The target is a DUF2024 family protein from Pseudomonadaceae.

Target sequence, whose residues carry no prefix: MEVKIFDTHVRTRDGRYLHFDVLVTEELGARAGEFARRWLAGRGIDEADISQGHCSYCHSEIATAEVAEAIRLHGHYILPLEGC

Starting antibody Fv, numbered sequentially along its heavy (H:) and light (L:) chains: VH: EVQLVESGGGLVQPGGSLRLSCAASGFTFKRSSLNWVRQAPGKGLEWVGEIQPEAHRGTTHYAESVKGRFTISRDDSKNSLYLQMNSLKTEDTAVYYCARESKGFEDDGYSGYALDPWGQGTTVTVSS VL: DIVMTQTPLSLSVTPGQPASISCKSSQSLVDAMGQSDLNWVLQKPGQSPQRLIYEASKRLSGVPDRFSGSGSGTDFTLKISRVEAEDVGVYYCMQDLVGPTFGQGTKLEIK

In silico complex, binder last:
Amino acid sequence: MEVKIFDTHVRTRDGRYLHFDVLVTEELGARAGEFARRWLAGRGIDEADISQGHCSYCHSEIATAEVAEAIRLHGHYILPLEGC
Amino acid sequence: EVQLVESGGGLVQPGGSLRLSCAASGFTFKRSSLNWVRQAPGKGLEWVGEIQPEAHRGTTHYAESVKGRFTISRDDSKNSLYLQMNSLKTEDTAVYYCARESKGFEDDGYSGYALDPWGQGTTVTVSS
Amino acid sequence: DIVMTQTPLSLSVTPGQPASISCKSSQSLVDAMGQSDLNWVLQKPGQSPQRLIYEASKRLSGVPDRFSGSGSGTDFTLKISRVEAEDVGVYYCMQDLVGPTFGQGTKLEIK
């Protein structure tokens, strides 16, 4: 399963910095931002809490078994990298 | 403080090769995307290419004008970025800058202009 | 590559007067979070470039409020409400949706 990596950077108004990837199949690439916002909301960070945001396609790779299973179940996978 | 210092520029003949280096300090190099940008004499800025951090498998992207001739690499243990330039043309004559990620985010704990995306540059002259 | 086209390429302005610079991209700069990934950069004479505006309209800290950016998608404008002598240099629009690319530059001079 090939996945697209959306490199996501968020700065909150209270000064937190979050760096994470949104992994999706090409079919769901247009929803990467929605998945990013959903994940942030689940962590108590809504749109009003965000002072800066960036989410763009980085590259594609072959999914690991863990990532592939998450995509089958939920349509996406979030890879925390920093501040999460 | 963020510092980026380019080196390795010089005079080279068309068709020749040259390797540029960029020494970095003052930030977490291994987590950063790095870029090469050039400026021909009397001309504007031109992006050359980028290299992503290891978390993104060190993926590289290049401007069409240098694709197939230039190769970007990094050594996270030395906080160093490299540009291997092959098959050089006279139009490659420029000052070459290395730059850190330009995504517009403020650095940790500073609300100001803390991201310095640019070194001082190193000059490459391609001439017969 | 995303092509960035600036107009004008040169601008001569009386101090205290406004200036306006246009930038067009060959494709939409809207990222997956809905922001336009467009920056304005100033290179003063003899200096390395410095960024003034990010996300099309947001000023970096320390940038005077006489600088304003506007636009979205493919069409962007930088305005200087009252040009000062220290504003001389070359202004570039720069996209960072993918690997950054620059407009040709607009040289601002005082007449």

All structures and outcomes here are computational predictions, judged at the binding interface rather than measured.

The first trial combines H:His56Val/L:Asp31Ser/L:Gln35Leu/L:Leu97Ile and is computed to be strongly unfavorable. In the parent sequence, H:His56 of CDR-H2 hydrogen-bonds to target Asp21 and lies against Asp7, Cys58 and His59, while L:Asp31 of CDR-L1 bonds to the backbone of Cys55. Valine has no side-chain hydrogen bond to offer, and serine may be too short. However, the variant cannot be placed reliably on the target, and no single mutation can be blamed.

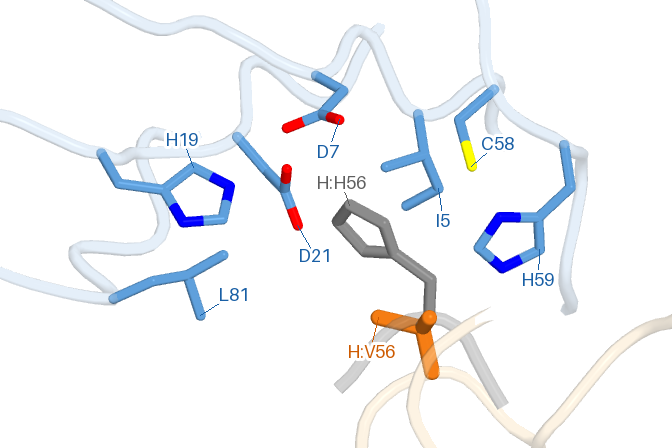
H:His56Val overlaid on the parent pose, with the old side chain gray, the new one orange, and target residues including Asp7, Asp21, Cys58 and His59 blue. The close-ups each come from a single predicted structure, whose polar contacts are dashed; some don't hold up in repeat predictions, and the text doesn't count them.

Next, H:Lys103Tyr/L:Met33Phe is computed to be favorable. In CDR-H3, the tyrosine keeps the lysine's contacts with target His9 and His54, adds Gln52 and hydrogen-bonds to the Gly53 backbone. In CDR-L1, the phenylalanine retains the methionine's contacts with Arg37, His54 and Cys55 and also reaches Thr8, Val10, Ala36 and Gly53, suggesting that a ring better fills this space between helix and strands. Either mutation could account for the gain, and both enter the parent sequence.

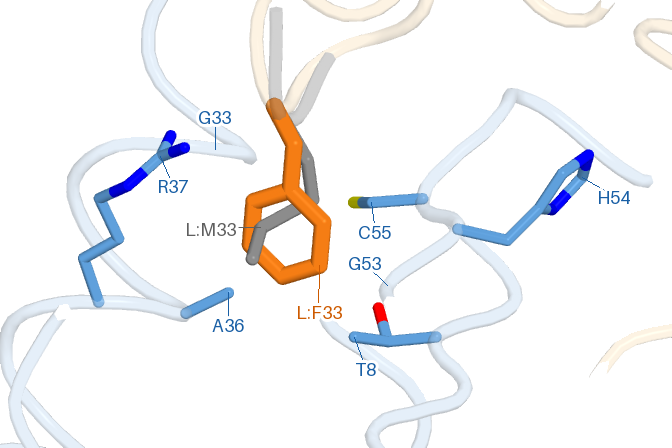
L:Met33Phe among target Thr8, Ala36, Arg37, Gly53, His54 and Cys55.

L:Ala32Gln, in CDR-L1, is computed to be highly unfavorable. The alanine rests against target Phe6 and Cys55, and its main chain hydrogen-bonds to that of Cys55. Backbones this close probably leave little room for glutamine, though the variant yields no dependable pose to confirm it.

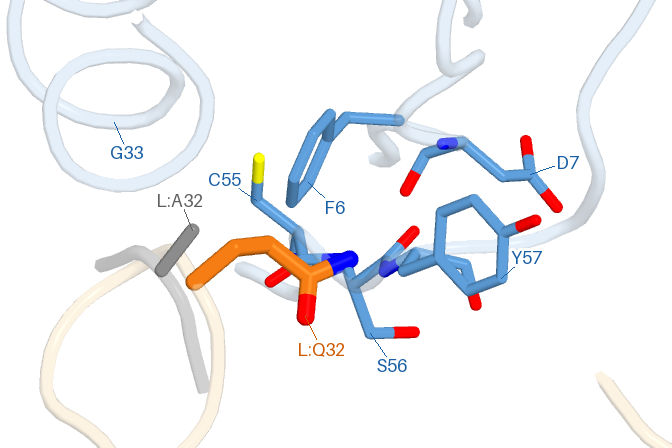
L:Ala32Gln superimposed on the parent pose near target Phe6, Asp7, Cys55 and Ser56.

At the neighboring position, L:Phe33Val is computed to be unfavorable by a wide margin. Its placement on the target is uncertain, but a short, branched side chain is unlikely to span the distance from Ala36 and Arg37 in the helix to Thr8 and Val10 in the strand. The parent sequence keeps phenylalanine.

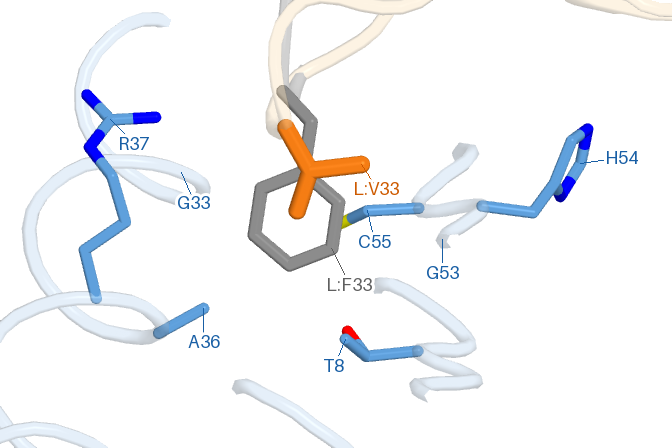
L:Phe33Val with target Thr8, Ala36, Arg37, His54 and Cys55.

The CDR-H3 mutation H:Gly104Tyr is computed to be roughly neutral. The glycine's backbone hydrogen bond to target Arg11 disappears, and the tyrosine finds no lasting partner. H:Thr59 also leaves His59, and L:Glu55 loses its bond to Gly53. The contacts do not explain why these losses cost so little, and the mutation is not kept.

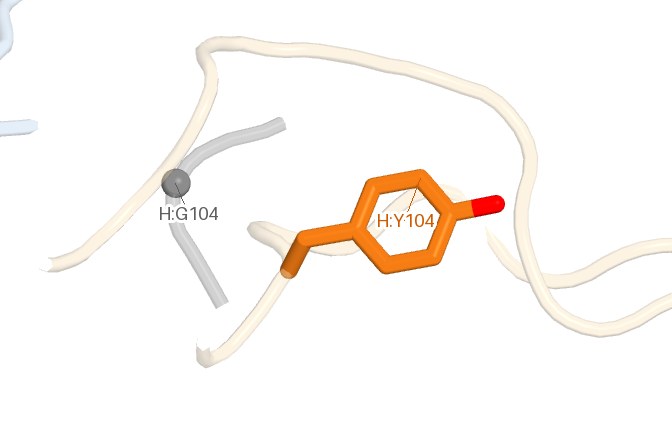
H:Gly104Tyr, with the parent binder laid onto the new pose and no target residue near enough to draw.

On its own, H:His56Asn is computed to be unfavorable. The asparagine touches target Leu81, giving up the histidine's hydrogen bond to Asp21 and its packing with Asp7, Cys58 and His59. Nearby, H:Gln52 loses Cys58 and H:Ala55 loses Leu81. Polarity alone seems insufficient here, and the ring's shape and reach may help seat CDR-H2.

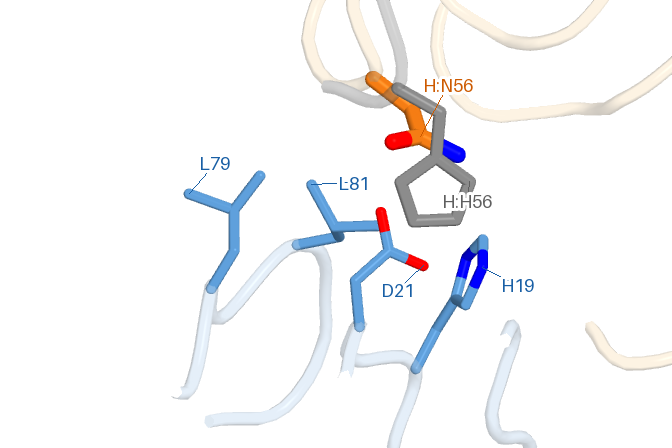
H:His56Asn near target His19, Asp21, Leu79 and Leu81, with the parent binder laid onto the new pose.

The combination H:Thr59Asn/L:Asp31Gln/L:Asp37Leu/L:Tyr54Ser is computed to be unfavorable. L:Gln31 keeps the bond to the target's Cys55 backbone and adds one to Gly53. In contrast, L:Leu37 in CDR-L1 touches His54 without the aspartate's hydrogen bond, the framework serine loses the tyrosine's contact with Gln52, and H:Asn59 only grazes His59. The losses plausibly outweigh the new bond.

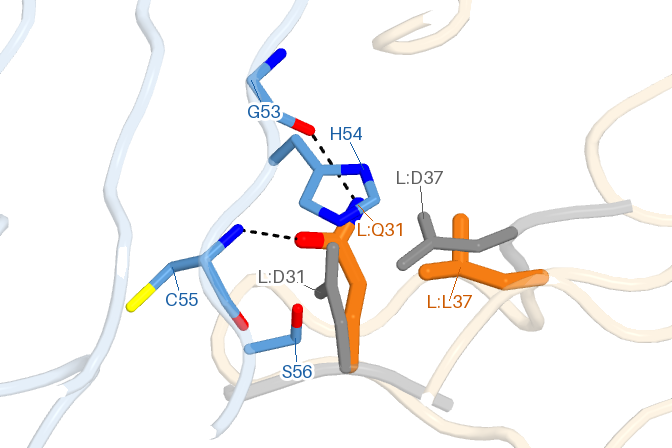
L:Asp31Gln/L:Asp37Leu beside target Gly53, His54, Cys55 and Ser56.

The pair H:Glu106Asn/L:Ala32Gln is computed to be strongly unfavorable and gives no trustworthy pose. H:Glu106 in CDR-H3 makes only marginal contact with target Arg11, whereas L:Ala32 sits directly against Cys55. Because L:Ala32Gln alone is already very costly, it could explain this result, which says little about H:Glu106Asn.

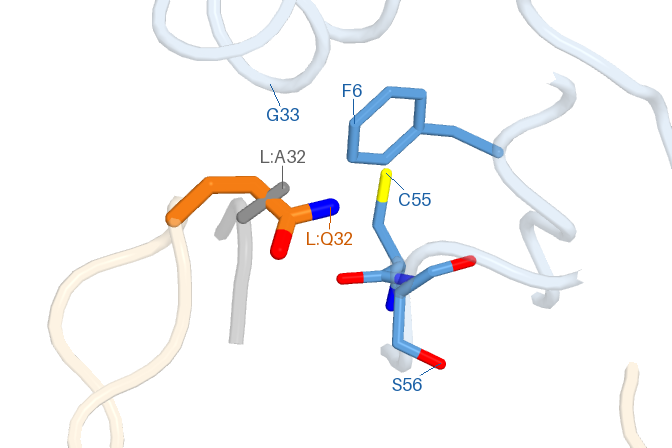
L:Ala32Gln overlaid on the parent pose with target Phe6, Gly33, Cys55 and Ser56.

With L:Asp31Arg, the computed effect is sharply unfavorable. A short acid that accepts a hydrogen bond from the target's Cys55 backbone becomes a long, positive side chain that acts as a donor. Either bulk or the missing acceptor could be responsible, but the modelled complex is too uncertain to tell.

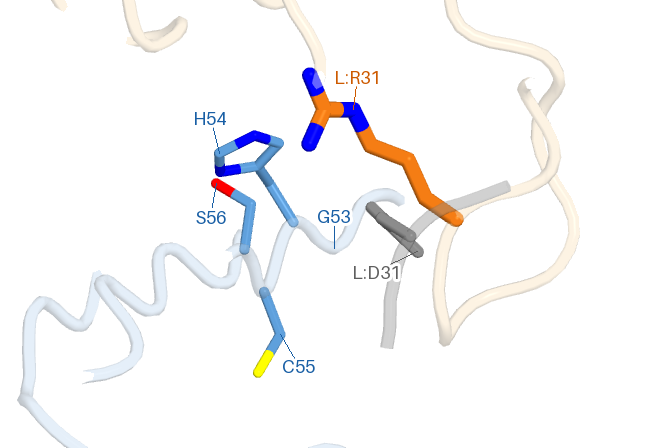
L:Asp31Arg next to target Gly53, His54, Cys55 and Ser56.

Together, H:Arg31Lys/H:Tyr113Val/L:Gln35Val/L:Asp37Glu are computed to be favorable. In CDR-H1, the salt bridge to target Glu82 fades to a light touch. L:Val35 loses the glutamine's bond to the Gly53 backbone, and L:Glu37 stays against His54 without the earlier hydrogen bond. Neither H:Tyr113 nor its replacement steadily contacts the target. These contacts do not account for the improvement, but all four mutations join the parent sequence.

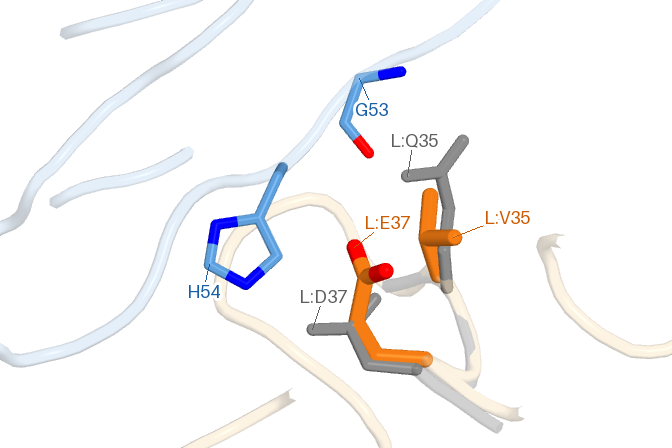
L:Gln35Val/L:Asp37Glu with target Gly53 and His54.

H:Gln52Met/L:Glu55Leu is computed to be very unfavorable. The methionine lies against target Cys58 just as the glutamine does. In CDR-L2, however, leucine loses the glutamate's hydrogen bond to the Gly53 backbone and scarcely reaches target Gln52. Other light-chain contacts with Gln52, His54 and Ser56 also go, although H:Phe105 gains packing. Removing a polar partner for this strand is the likelier cause, but neither mutation is tested alone.

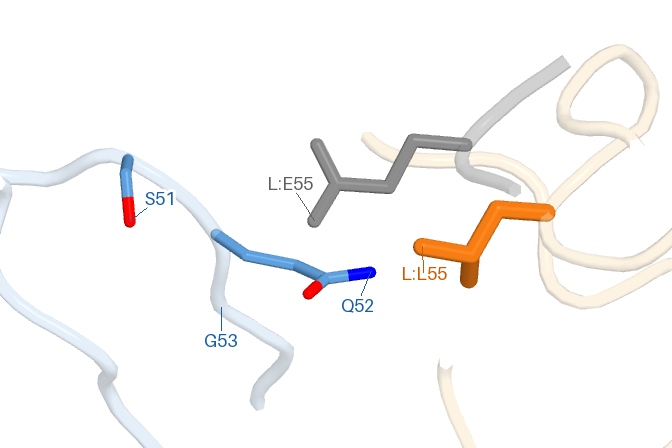
L:Glu55Leu alongside target Ser51, Gln52 and Gly53.

The single mutation L:Glu37Tyr is computed to be heavily unfavorable. The glutamate sits against target His54, where a rigid aromatic ring may crowd the strand while also removing a useful negative charge. With no reliable pose for the variant, this remains an inference.

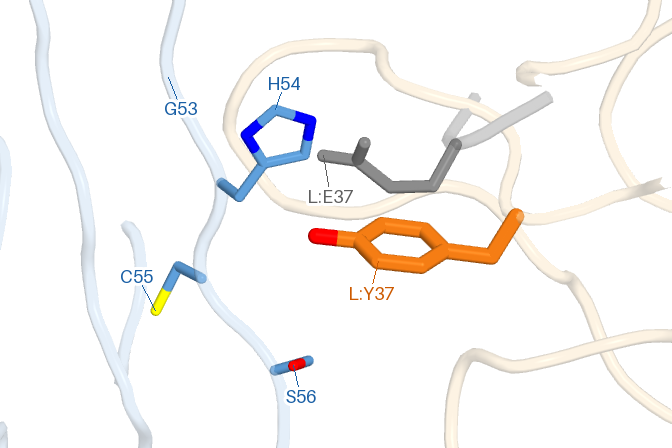
L:Glu37Tyr near target Gly53, His54, Cys55 and Ser56.

For H:Thr59Asp/H:Asp107Thr/L:Asp96Met/L:Leu97His, the computed outcome is strongly unfavorable. In CDR-L3, the backbone hydrogen bonds from L:Asp96 to target His54 and from L:Leu97 to Ser56 both vanish, suggesting that the new side chains shift the loop. H:Asp59 merely brushes His59, and other CDR-H2 residues lose Cys58. Neither H:Asp107 nor the threonine has a stable target partner. The damage may thus be shared between the chains.

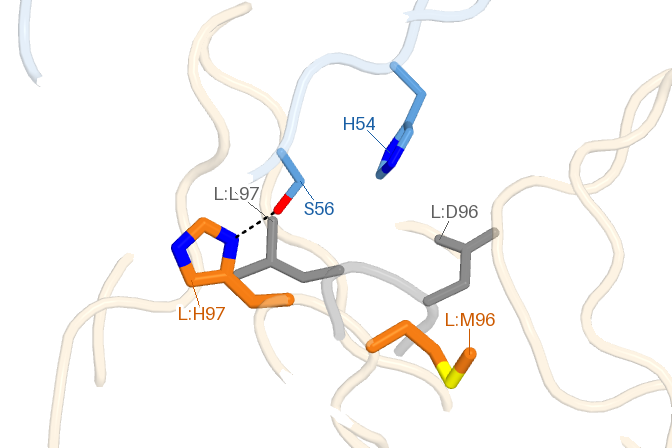
L:Asp96Met/L:Leu97His with target His54 and Ser56.

H:Thr59Gln/L:Asp31Gln is computed to be unfavorable. H:Gln59 preserves the contact with target His59, and L:Gln31 again bonds to the backbones of Gly53 and Cys55. As in the earlier trial containing L:Asp31Gln, L:Glu55 loses its own bond to Gly53, and here L:Tyr54 also leaves Gln52. The longer side chain may displace an existing partner, so a new hydrogen bond need not be a net gain.

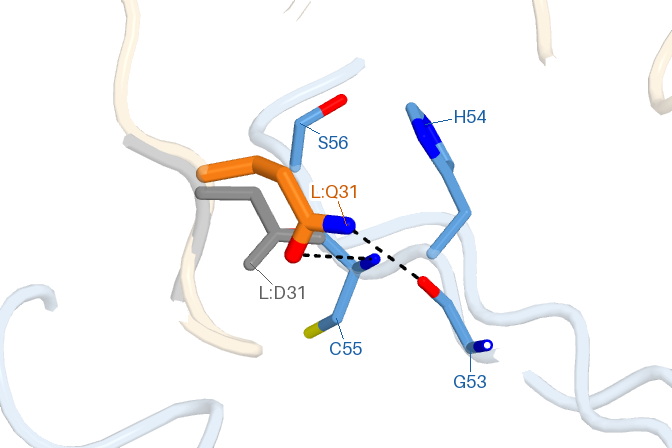
L:Asp31Gln beside target Gly53, His54, Cys55 and Ser56.

H:Tyr103Lys, which restores the starting residue, is computed to be favorable and is carried into the parent sequence. The tyrosine contacts target His9 and His54, hydrogen-bonding to the latter, whereas the lysine bonds to Ser56. L:Glu55 now packs and bonds with His54 instead of bonding to Gly53, and H:Lys31 forms a salt bridge with Glu82, although L:Tyr54 and L:Leu97 lose contacts. The flexible lysine may free His54 for the light chain. This hints that L:Met33Phe drove the earlier paired gain, though the surrounding sequence has since changed.

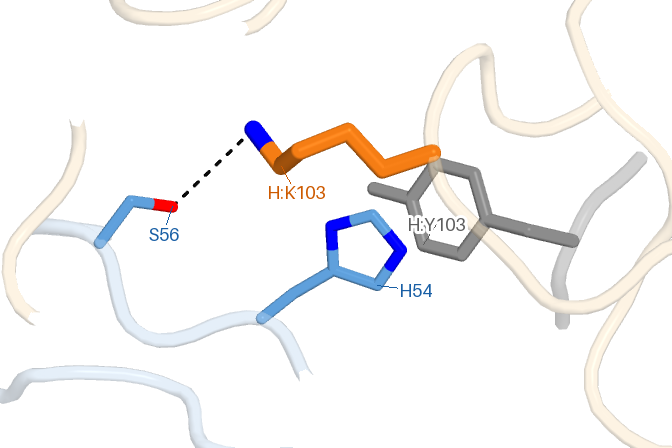
H:Tyr103Lys near target His54 and Ser56, with the parent binder laid onto the new pose.

The set H:Gly104Arg/H:Tyr110Arg/L:Phe33Tyr/L:Tyr54His is computed to be highly unfavorable. H:Arg104 gains target Tyr17 and a salt bridge with Glu82, but H:Arg110 gives up the tyrosine's packing on Tyr17. L:Tyr33 loses Thr8, Val10, Gly33, Ala36 and the backbone bond to Arg37, perhaps because its hydroxyl fits poorly there. L:His54 remains peripheral, while L:Glu55 loses target His54. The individual effects cannot be separated, and the parent sequence stands.

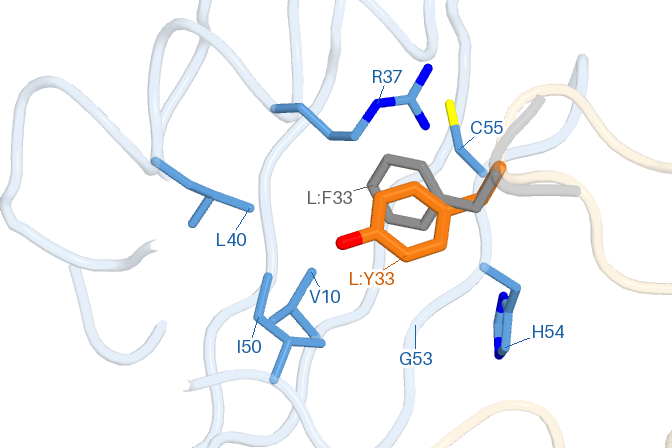
L:Phe33Tyr among target Val10, Arg37, Leu40, Ile50, His54 and Cys55.

The best design carries H:Arg31Lys/H:Tyr113Val/L:Met33Phe/L:Gln35Val/L:Asp37Glu. It is computed to be far more favorable than the start, with moderate confidence in its predicted interface.

Final sequence: VH: EVQLVESGGGLVQPGGSLRLSCAASGFTFKKSSLNWVRQAPGKGLEWVGEIQPEAHRGTTHYAESVKGRFTISRDDSKNSLYLQMNSLKTEDTAVYYCARESKGFEDDGYSGVALDPWGQGTTVTVSS VL: DIVMTQTPLSLSVTPGQPASISCKSSQSLVDAFGVSELNWVLQKPGQSPQRLIYEASKRLSGVPDRFSGSGSGTDFTLKISRVEAEDVGVYYCMQDLVGPTFGQGTKLEIK

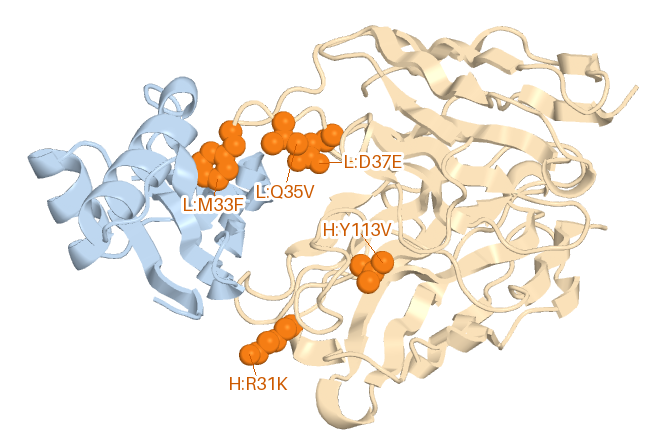
The whole final complex, with the target pale blue, the binder pale orange and the side chains that differ from the start as orange spheres.

The predictions favor a binder that follows the target strand from Gln52 to Ser56 with polar groups and fills the space beside the helix with an aromatic ring. L:Phe33 supplies that ring, and valine is a poor substitute. Beside it, the small L:Ala32 allows backbone pairing with Cys55, and the short, acidic L:Asp31 bonds to the same backbone. L:Glu37 and L:Glu55 provide carboxylates for His54, while H:Lys103, preferred over tyrosine in this setting, reaches Ser56.

On the heavy chain, the models favor H:His56 over asparagine against target Asp21. The final interface also uses H:Phe105 across His9 to Arg11 and Gln52 to His54, H:Tyr110 on Tyr17, and salt bridges from H:Lys31 to Glu82, H:Arg57 to Glu61 and H:Asp108 to Arg11, although no trial isolates their contributions.

The predictions argue against crowding CDR-L1 with L:Asp31Arg, L:Ala32Gln or L:Glu37Tyr. Less directly, since these appear only in combinations, they also disfavor L:Asp31Gln, L:Phe33Tyr, L:Glu55Leu and changes at L:Asp96 and L:Leu97. Added contacts elsewhere do not appear to compensate for disturbing the light chain's modelled fit around His54 and Cys55.